An exposed isoleucine, with lysines on one side and an arginine and an aspartate on the other, marks this helical site. The target is a lysozyme inhibitor LprI-like N-terminal domain-containing protein from Candidatus Accumulibacter, and the binder is a nanobody.

Target sequence: MIGINGNALAPMVALIAICWLGIQENAWAANQDCTQAVSSAEMLTCANQRYEAADAELNRIYQQLASQLPQQRRGQLKAAQKAWIVFRDQNAAFVAGAAEGGTQYPILQVSELAEMTEQRTQQLQAHIQ

Starting nanobody, numbered sequentially rather than by an antibody scheme: QVQLVESGGGLVQAGGSLRLSCAASGFIFSLYATGWYRQAPGKEREFVAAIDKGGRSTYYADSVKGRFTISRDNAKNTVYLQMNSLKPEDTAVYYCAVQLLFDDYSVDDVDYWGQGTQVTVSS

Folding the sequences together gives this model.
């Protein structure tokens, strides 16, 4: 949801550069292969990184597709995307529910959010021409 | 079910301050930008302030810049509006708002509204 910055017709690149400072303080374990057996904290860090990358890419593709559409079709796309967001969040909670009360709950939830977000990007990208 | 519950409104003299809070539940608050809107009697609801999901970026209507500050605490699922140097024209019902998919600050793009809290600024 990068567009919340209404004054920011400014390039998104400047905001991204500021963010990475905090990552440096905690990044030593994040260079590890996320397919290895790692602690719950490392697994959650990897899942969050995957989700944030997927969310950023979906937003980029959504904006690209929306820019090609006349107003009525943009309205249809927005309505579909809002319905999908509600579905994504509820489905991720359902999937994570198998681990309710444990350290795996947030890992499963965020991983499902990331996977669904990656799939949605592919669905929307098929309509760009 | 999604709930947005505002508090902190009231009667205050011009030049005074109020702090509004909005407690959110029923959705993953930390994934979404939030904002404040207001509606004065006989007028359309209008944008006041917004803050991104991480709390890094804020945006204000021109009429409140420099006087109002929006903030959030994702651990408490709460968004705040600090209102300083209040004027009689700030009198309105203030609404907490969430957009699932941000496009602009239009009222029509808001997906979830709170019930509102009255702010009255006397001269």
């Amino acid at each position: 949801m990068i567009g919340i910055n209404g004054n920011a017709l400014a390039p998104m690149v400047a905001l991204i550069a500021i963010c990475w400072l905090g990552i440096q303080e905690n990044a030593w374990a994040a260079n590890q292969d996320c397919t290895q057996a790692v602690s719950s904290a490392e697994m959650l860090t990897c899942a969050n990184q995957r989700y944030e990358a997927a969310d950023a890419e979906l937003n980029r593709i959504y904006q690209q597709l929306a820019s090609q559409l006349p107003q009525q079709r943009r309205g249809q796309l927005k309505a579909a995307q809002k319905a999908w967001i509600v579905f994504r969040d509820q489905n991720a909670a359902f999937v994570a529910g198998a681990a309710e009360g444990g350290t795996q709950y947030p890992i499963l939830q965020v991983s499902e959010l990331a996977e669904m977000t990656e799939q949605r990007t592919q669905q929307l990208q098929a309509h760009i021409q | 079910q999604v709930q947005l519950v505002e508090s902190g409104g009231g009667l205050v003299q011009a030049g005074g301050s109020l702090r509004l809070s909005c407690a959110a539940s029923g959705f993953i608050f930390s994934l979404y930008a939030t904002g404040w809107y207001r509606q004065a009697p006989g007028k359309e609801r209008e944008f006041v302030a917004a803050i991104d999901k991480g709390g890094r970026s804020t945006y204000y209507a021109d009429s409140v810049k420099g006087r109002f500050t929006i903030s959030r605490d994702n651990a408490k699922n709460t968004v705040y509006l600090q209102m300083n140097s209040l004027k009689p024209e700030d009198t309105a019902v203030y609404y907490c708002a969430v957009q699932l998919l941000f496009d602009d600050y239009s009222v029509d793009d808001v997906d979830y509204w709170g019930q509102g809290t009255q702010v009255t600024v006397s001269s």

Every structure and change in binding here is computed, not measured.

Trial 1 makes A33R in CDR1 and R56M and S57G in CDR2, where none of the original residues steadily touches the target. Computed binding stays about level. The replacements make no lasting contact either, which probably explains why, and the starting design remains the current lead.

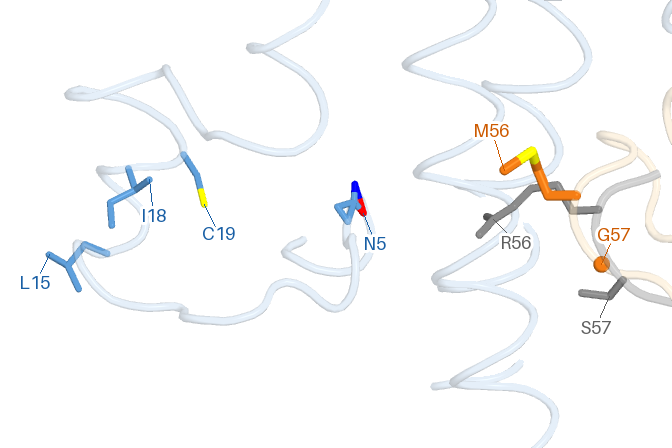
R56M and S57G with target Asn5, Leu15, Ile18 and Cys19, showing old side chains in gray, new ones in orange and target residues in blue. These views use one predicted model apiece and draw its polar contacts as dashes; a bond that most other predictions lack is treated as absent in the text.

Trial 2 combines Y59W in CDR2 with L100Y and F102K in CDR3. Of the old residues, only Leu100 has a steady partner, the target's Ile85. The variant is predicted to bind far worse. No reliable pose emerges, so the contacts cannot explain the loss.

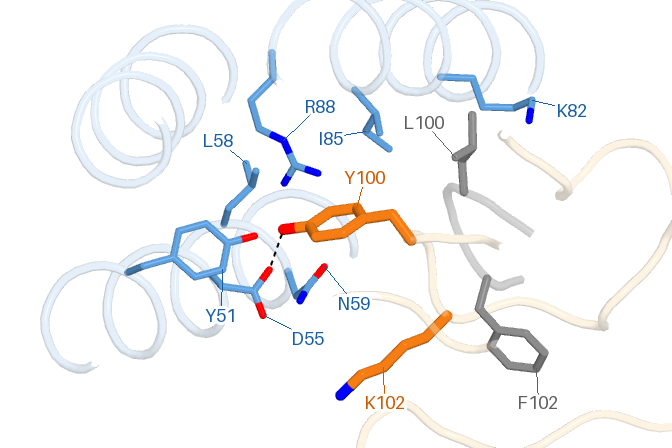
L100Y and F102K with target residues including Lys82, Ile85 and Arg88.

Trial 3 is L101I, at a CDR3 leucine nestled against the target's Tyr62, Lys78, Gln81 and Lys82. Computed binding goes up, making this the current lead. Isoleucine keeps those partners and adds Ile85, while a shift in pose brings the binder's Leu100 against Lys82. Its branching may fit this aromatic ring and these long side-chain stems more snugly.

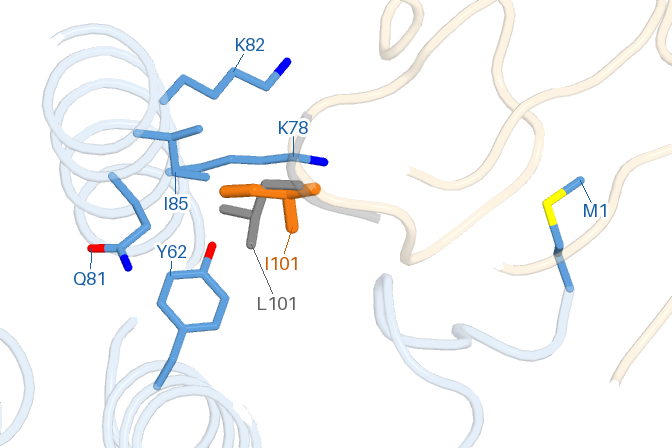
L101I with target Tyr62, Lys78, Gln81, Lys82 and Ile85.

Trial 4, Y32Q, replaces a CDR1 tyrosine that rests on the target's Ile85 and hydrogen bonds to Arg88 and Asp89. It scores below the current lead. Glutamine only grazes all three, apparently giving up the ring's contacts without supplying a firm alternative.

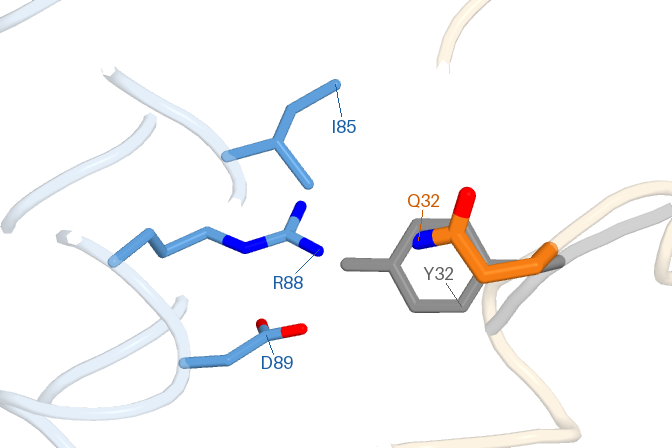
Y32Q with target Ile85, Arg88 and Asp89.

Trial 5 makes Y59I, at a binder tyrosine with no stable target contact. Predicted binding is essentially unchanged, and the current lead stays. The pose moves, but isoleucine finds no partner either, suggesting a position outside the interface.

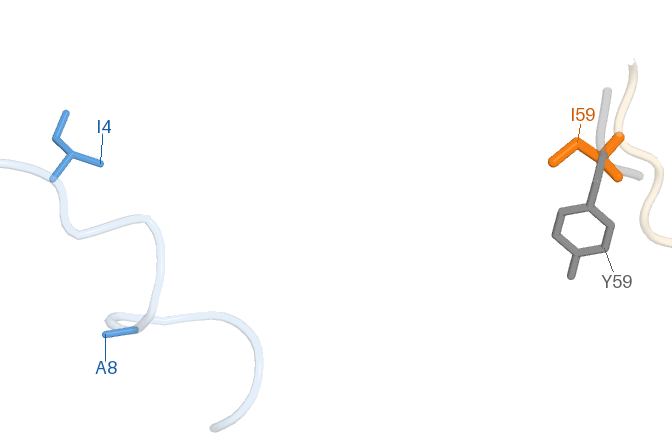
Y59I with target Ile4 and Ala8.

Trial 6, D109I, replaces a CDR3 aspartate that forms a salt bridge with the target's Lys78. Computed binding goes down sharply. Isoleucine merely brushes Lys78 and Lys82, and the lost charge pairing is the likely cost.

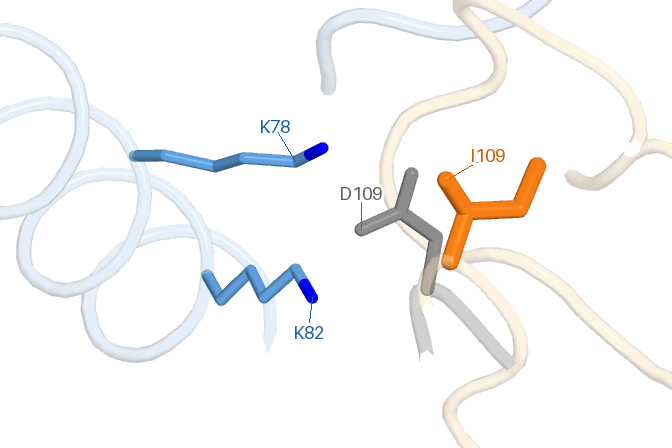
D109I with target Lys78 and Lys82.

Trial 7 pairs Y32K with T34M in CDR1. Tyr32 engages the target's Ile85, Arg88 and Asp89, while Thr34 has no steady partner. The pair scores far below the current lead. Lys32 bridges to Asp89 but sits near the like-charged Arg88, and the binder's Lys53 loses its salt bridge to target Asp55. Repulsion may contribute, though the two substitutions cannot be separated.

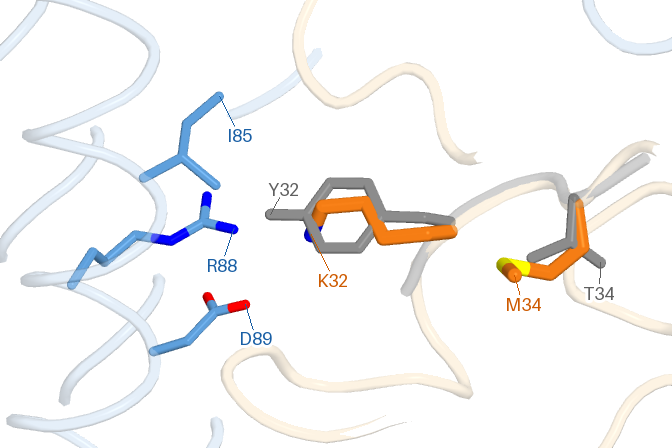
Y32K and T34M with target Ile85, Arg88 and Asp89, the old binder overlaid on the new pose.

Trial 8 combines L31D and Y32K in CDR1 with G54H in CDR2. Leu31 lies against the target's Tyr51, Tyr32 has the same three partners, and Gly54 has none. This design is predicted to bind better and becomes the current lead. Asp31 keeps the Tyr51 contact, hydrogen bonds to it and pairs with Arg88, despite the nearby Asp55 and Asp89. Lys32 again bridges to Asp89, and His54 hydrogen bonds to target Glu52. Asp31 plausibly offsets the repulsion between Lys32 and Arg88, but no substitution can be credited alone.

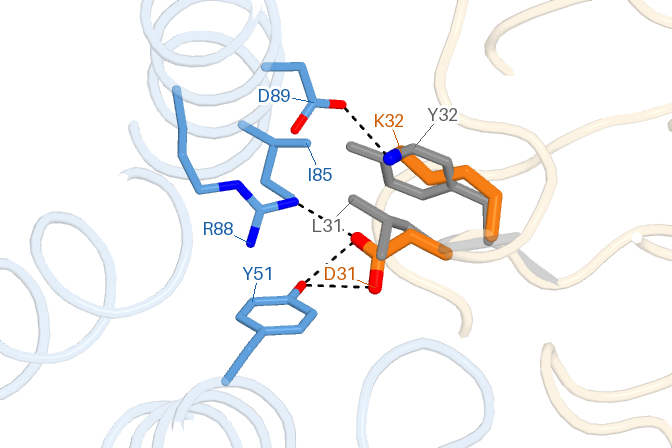
L31D and Y32K with target Tyr51, Ile85, Arg88 and Asp89, the old binder overlaid on the new pose.

Trial 9 is D52Y, at a CDR2 aspartate without a lasting target contact. Computed binding goes down steeply. Tyrosine hardly reaches the target's Asn59, and the neighboring Lys53 loses its salt bridge to target Glu52. The bulky ring may disturb how the loop sits.

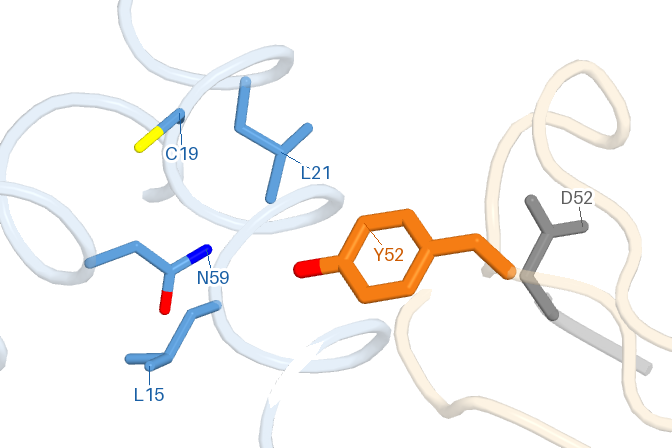
D52Y with target Leu15, Cys19, Leu21 and Asn59.

Trial 10 makes I28L in CDR1 and D104P in CDR3. Ile28 now leans on the target's Asp89 and Leu113, while Asp104 has no steady partner. The result scores above the current lead and replaces it. Leu28 keeps only Asp89, and Pro104 stays clear of the target. In the adjusted pose, the binder's Asp109 gains a salt bridge to Lys82 as Asp103 loses one to Lys78. Proline might stiffen the loop, but the contacts do not clearly explain the gain.

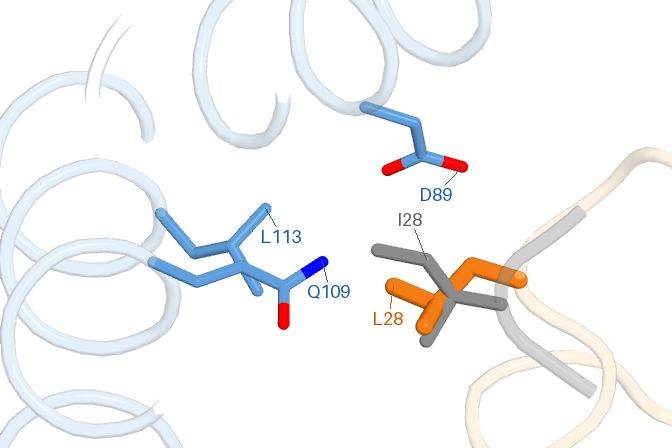
I28L with target Asp89, Gln109 and Leu113.

Trial 11 returns to D109I, with the aspartate now lying against the target's Lys78 and bridging to both it and Lys82. The variant is predicted to bind worse. Isoleucine holds no steady contact, again suggesting that the negative charge matters.

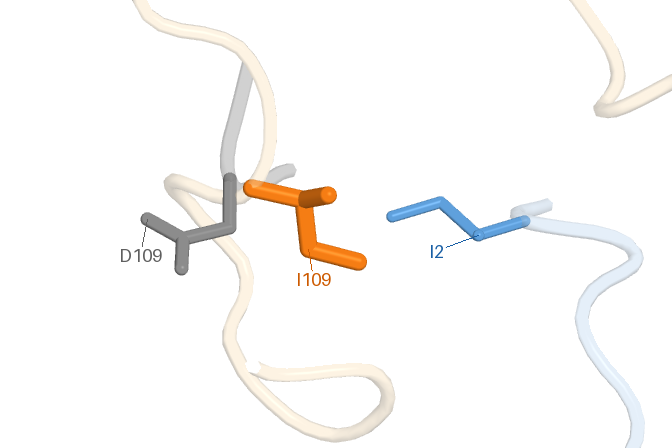
D109I with target Ile2, the old binder overlaid on the new pose.

Trial 12 combines L28T, D31S and I101F. Leu28 touches the target's Asp89, Asp31 engages Tyr51 and Arg88, and Ile101 sits against Tyr62, Lys78, Gln81 and Lys82. Computed binding goes down a long way. Phe101 keeps those partners and adds Ile85, but Thr28 and Ser31 scarcely reach theirs. A loosened CDR1 is one plausible cause, though the larger ring could also be a poor fit.

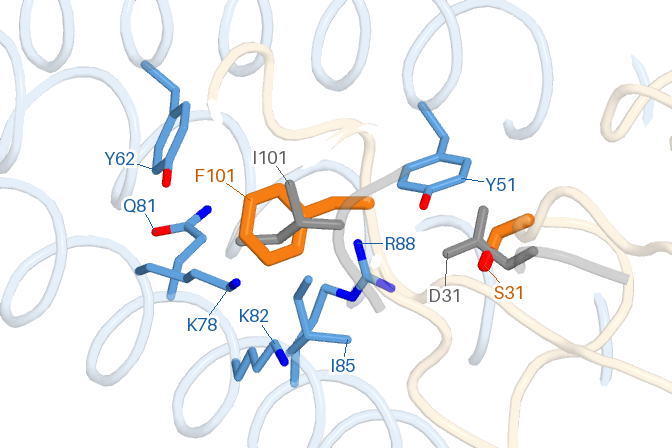
I101F and D31S with target residues including Tyr51, Tyr62, Ile85 and Arg88.

Trial 13 pairs L28H with L100D, replacing leucines that contact the target's Asp89 and its Lys82 and Ile85, respectively. It scores far below the current lead. The nanobody docks differently, with His28 out of steady contact and Asp100 bridging to Lys82. That charge pair seemingly cannot make up for the lost packing.

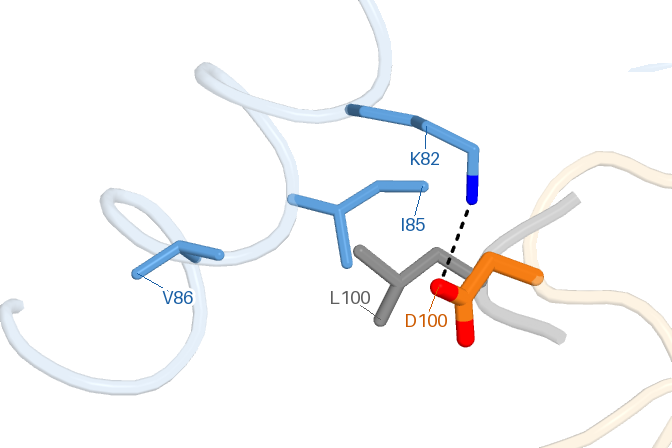
L100D with target Lys82, Ile85 and Val86.

Trial 14 makes K32G and D109Y, at residues that pair with the target's Asp89 and with Lys78 and Lys82, respectively. The design is predicted to bind much worse. In a different pose, Gly32 has no partner, while Tyr109 lies against Tyr62 and Lys78 and hydrogen bonds to Tyr62. Losing salt bridges in both loops probably outweighs these contacts.

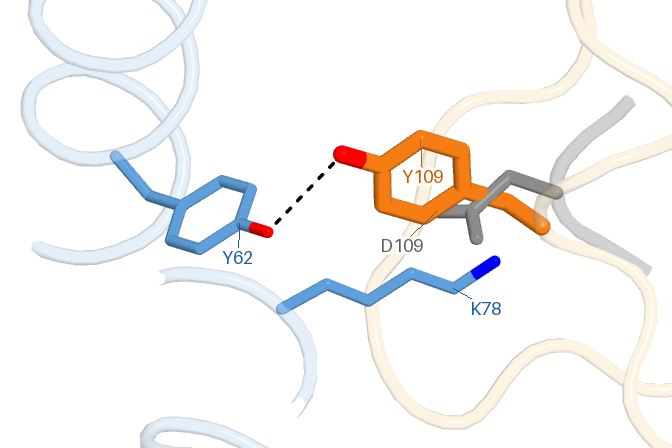
D109Y with target Tyr62 and Lys78, the old binder overlaid on the new pose.

Trial 15 combines L100F, D109A and D111Q in CDR3. Leu100 covers the target's Lys82 and Ile85, Asp109 pairs with both lysines, and Asp111 pairs with Lys82. Computed binding goes down heavily. Phe100 moves onto the patch that the binder's Ile101 occupied, and Ile101 loses Gln81 and Lys82. Ala109 has no steady contact, while Gln111 touches Lys82 and hydrogen bonds to its backbone. Both crowding and lost charge could be responsible.

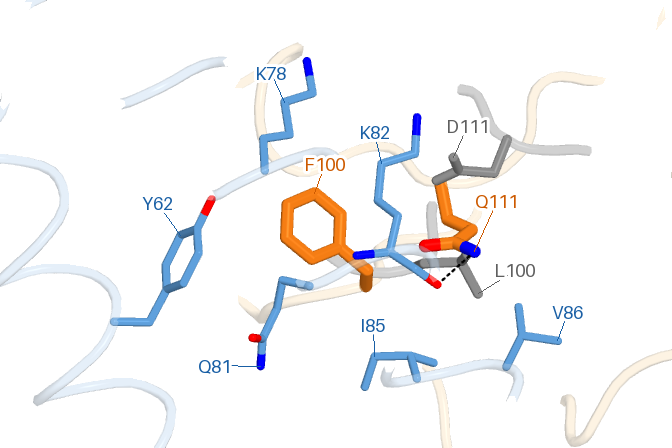
L100F and D111Q with target residues including Tyr62, Lys78, Lys82 and Ile85.

Trial 16 makes K53H, I101H and D111E. Lys53 bridges to the target's Glu52 and Asp55, Ile101 fills the patch beside Tyr62, and Asp111 pairs with Lys82. The combination is predicted to bind far worse. With no dependable pose, the cause remains unclear.

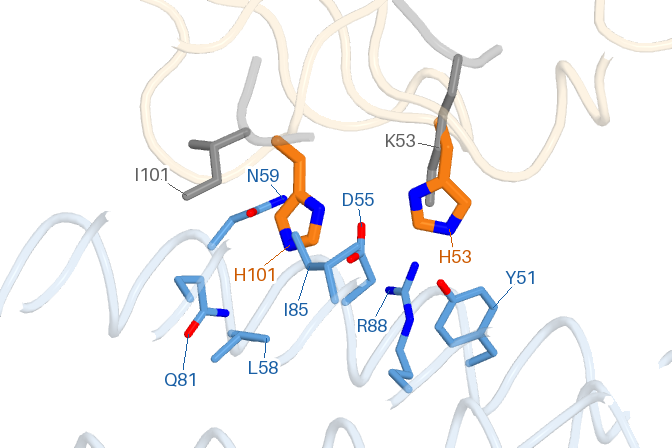
I101H and K53H with target residues including Tyr51, Asp55, Gln81 and Ile85.

The best design comes from trial 10 and carries I28L, L31D, Y32K, G54H, L101I and D104P. It is predicted to bind far better than the start, with a confidently modelled interface.

Final sequence: QVQLVESGGGLVQAGGSLRLSCAASGFLFSDKATGWYRQAPGKEREFVAAIDKHGRSTYYADSVKGRFTISRDNAKNTVYLQMNSLKPEDTAVYYCAVQLIFDPYSVDDVDYWGQGTQVTVSS

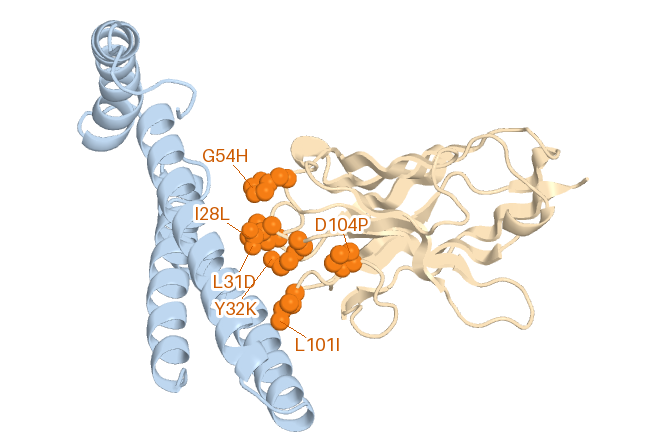
The final complex, with the target in pale blue, the binder in pale orange and side chains that differ from the start as orange spheres.

The predictions favor an aliphatic center surrounded by matched charges. In CDR3, that means Leu100 over the target's Lys82 and Ile85, Ile101 against Tyr62, Lys78, Gln81 and Lys82, and aspartates at 109 and 111 facing the lysines. Isoleucine at 101 and aspartate at 109 have the clearest support, since single substitutions test them. In CDR1, the favored design sets Asp31 and Lys32 opposite the target's Arg88 and Asp89, with Leu28 alongside. In CDR2, Lys53 and His54 meet the acidic patch of target Glu52 and Asp55.

The predictions disfavor a hydrophobic residue at binder position 109, a bulky ring at 52 and glutamine in place of Tyr32. Designs with aromatic or charged residues at 100, rings at 101, or Lys32 without Asp31 also fare poorly, although each carries other substitutions that may share the blame.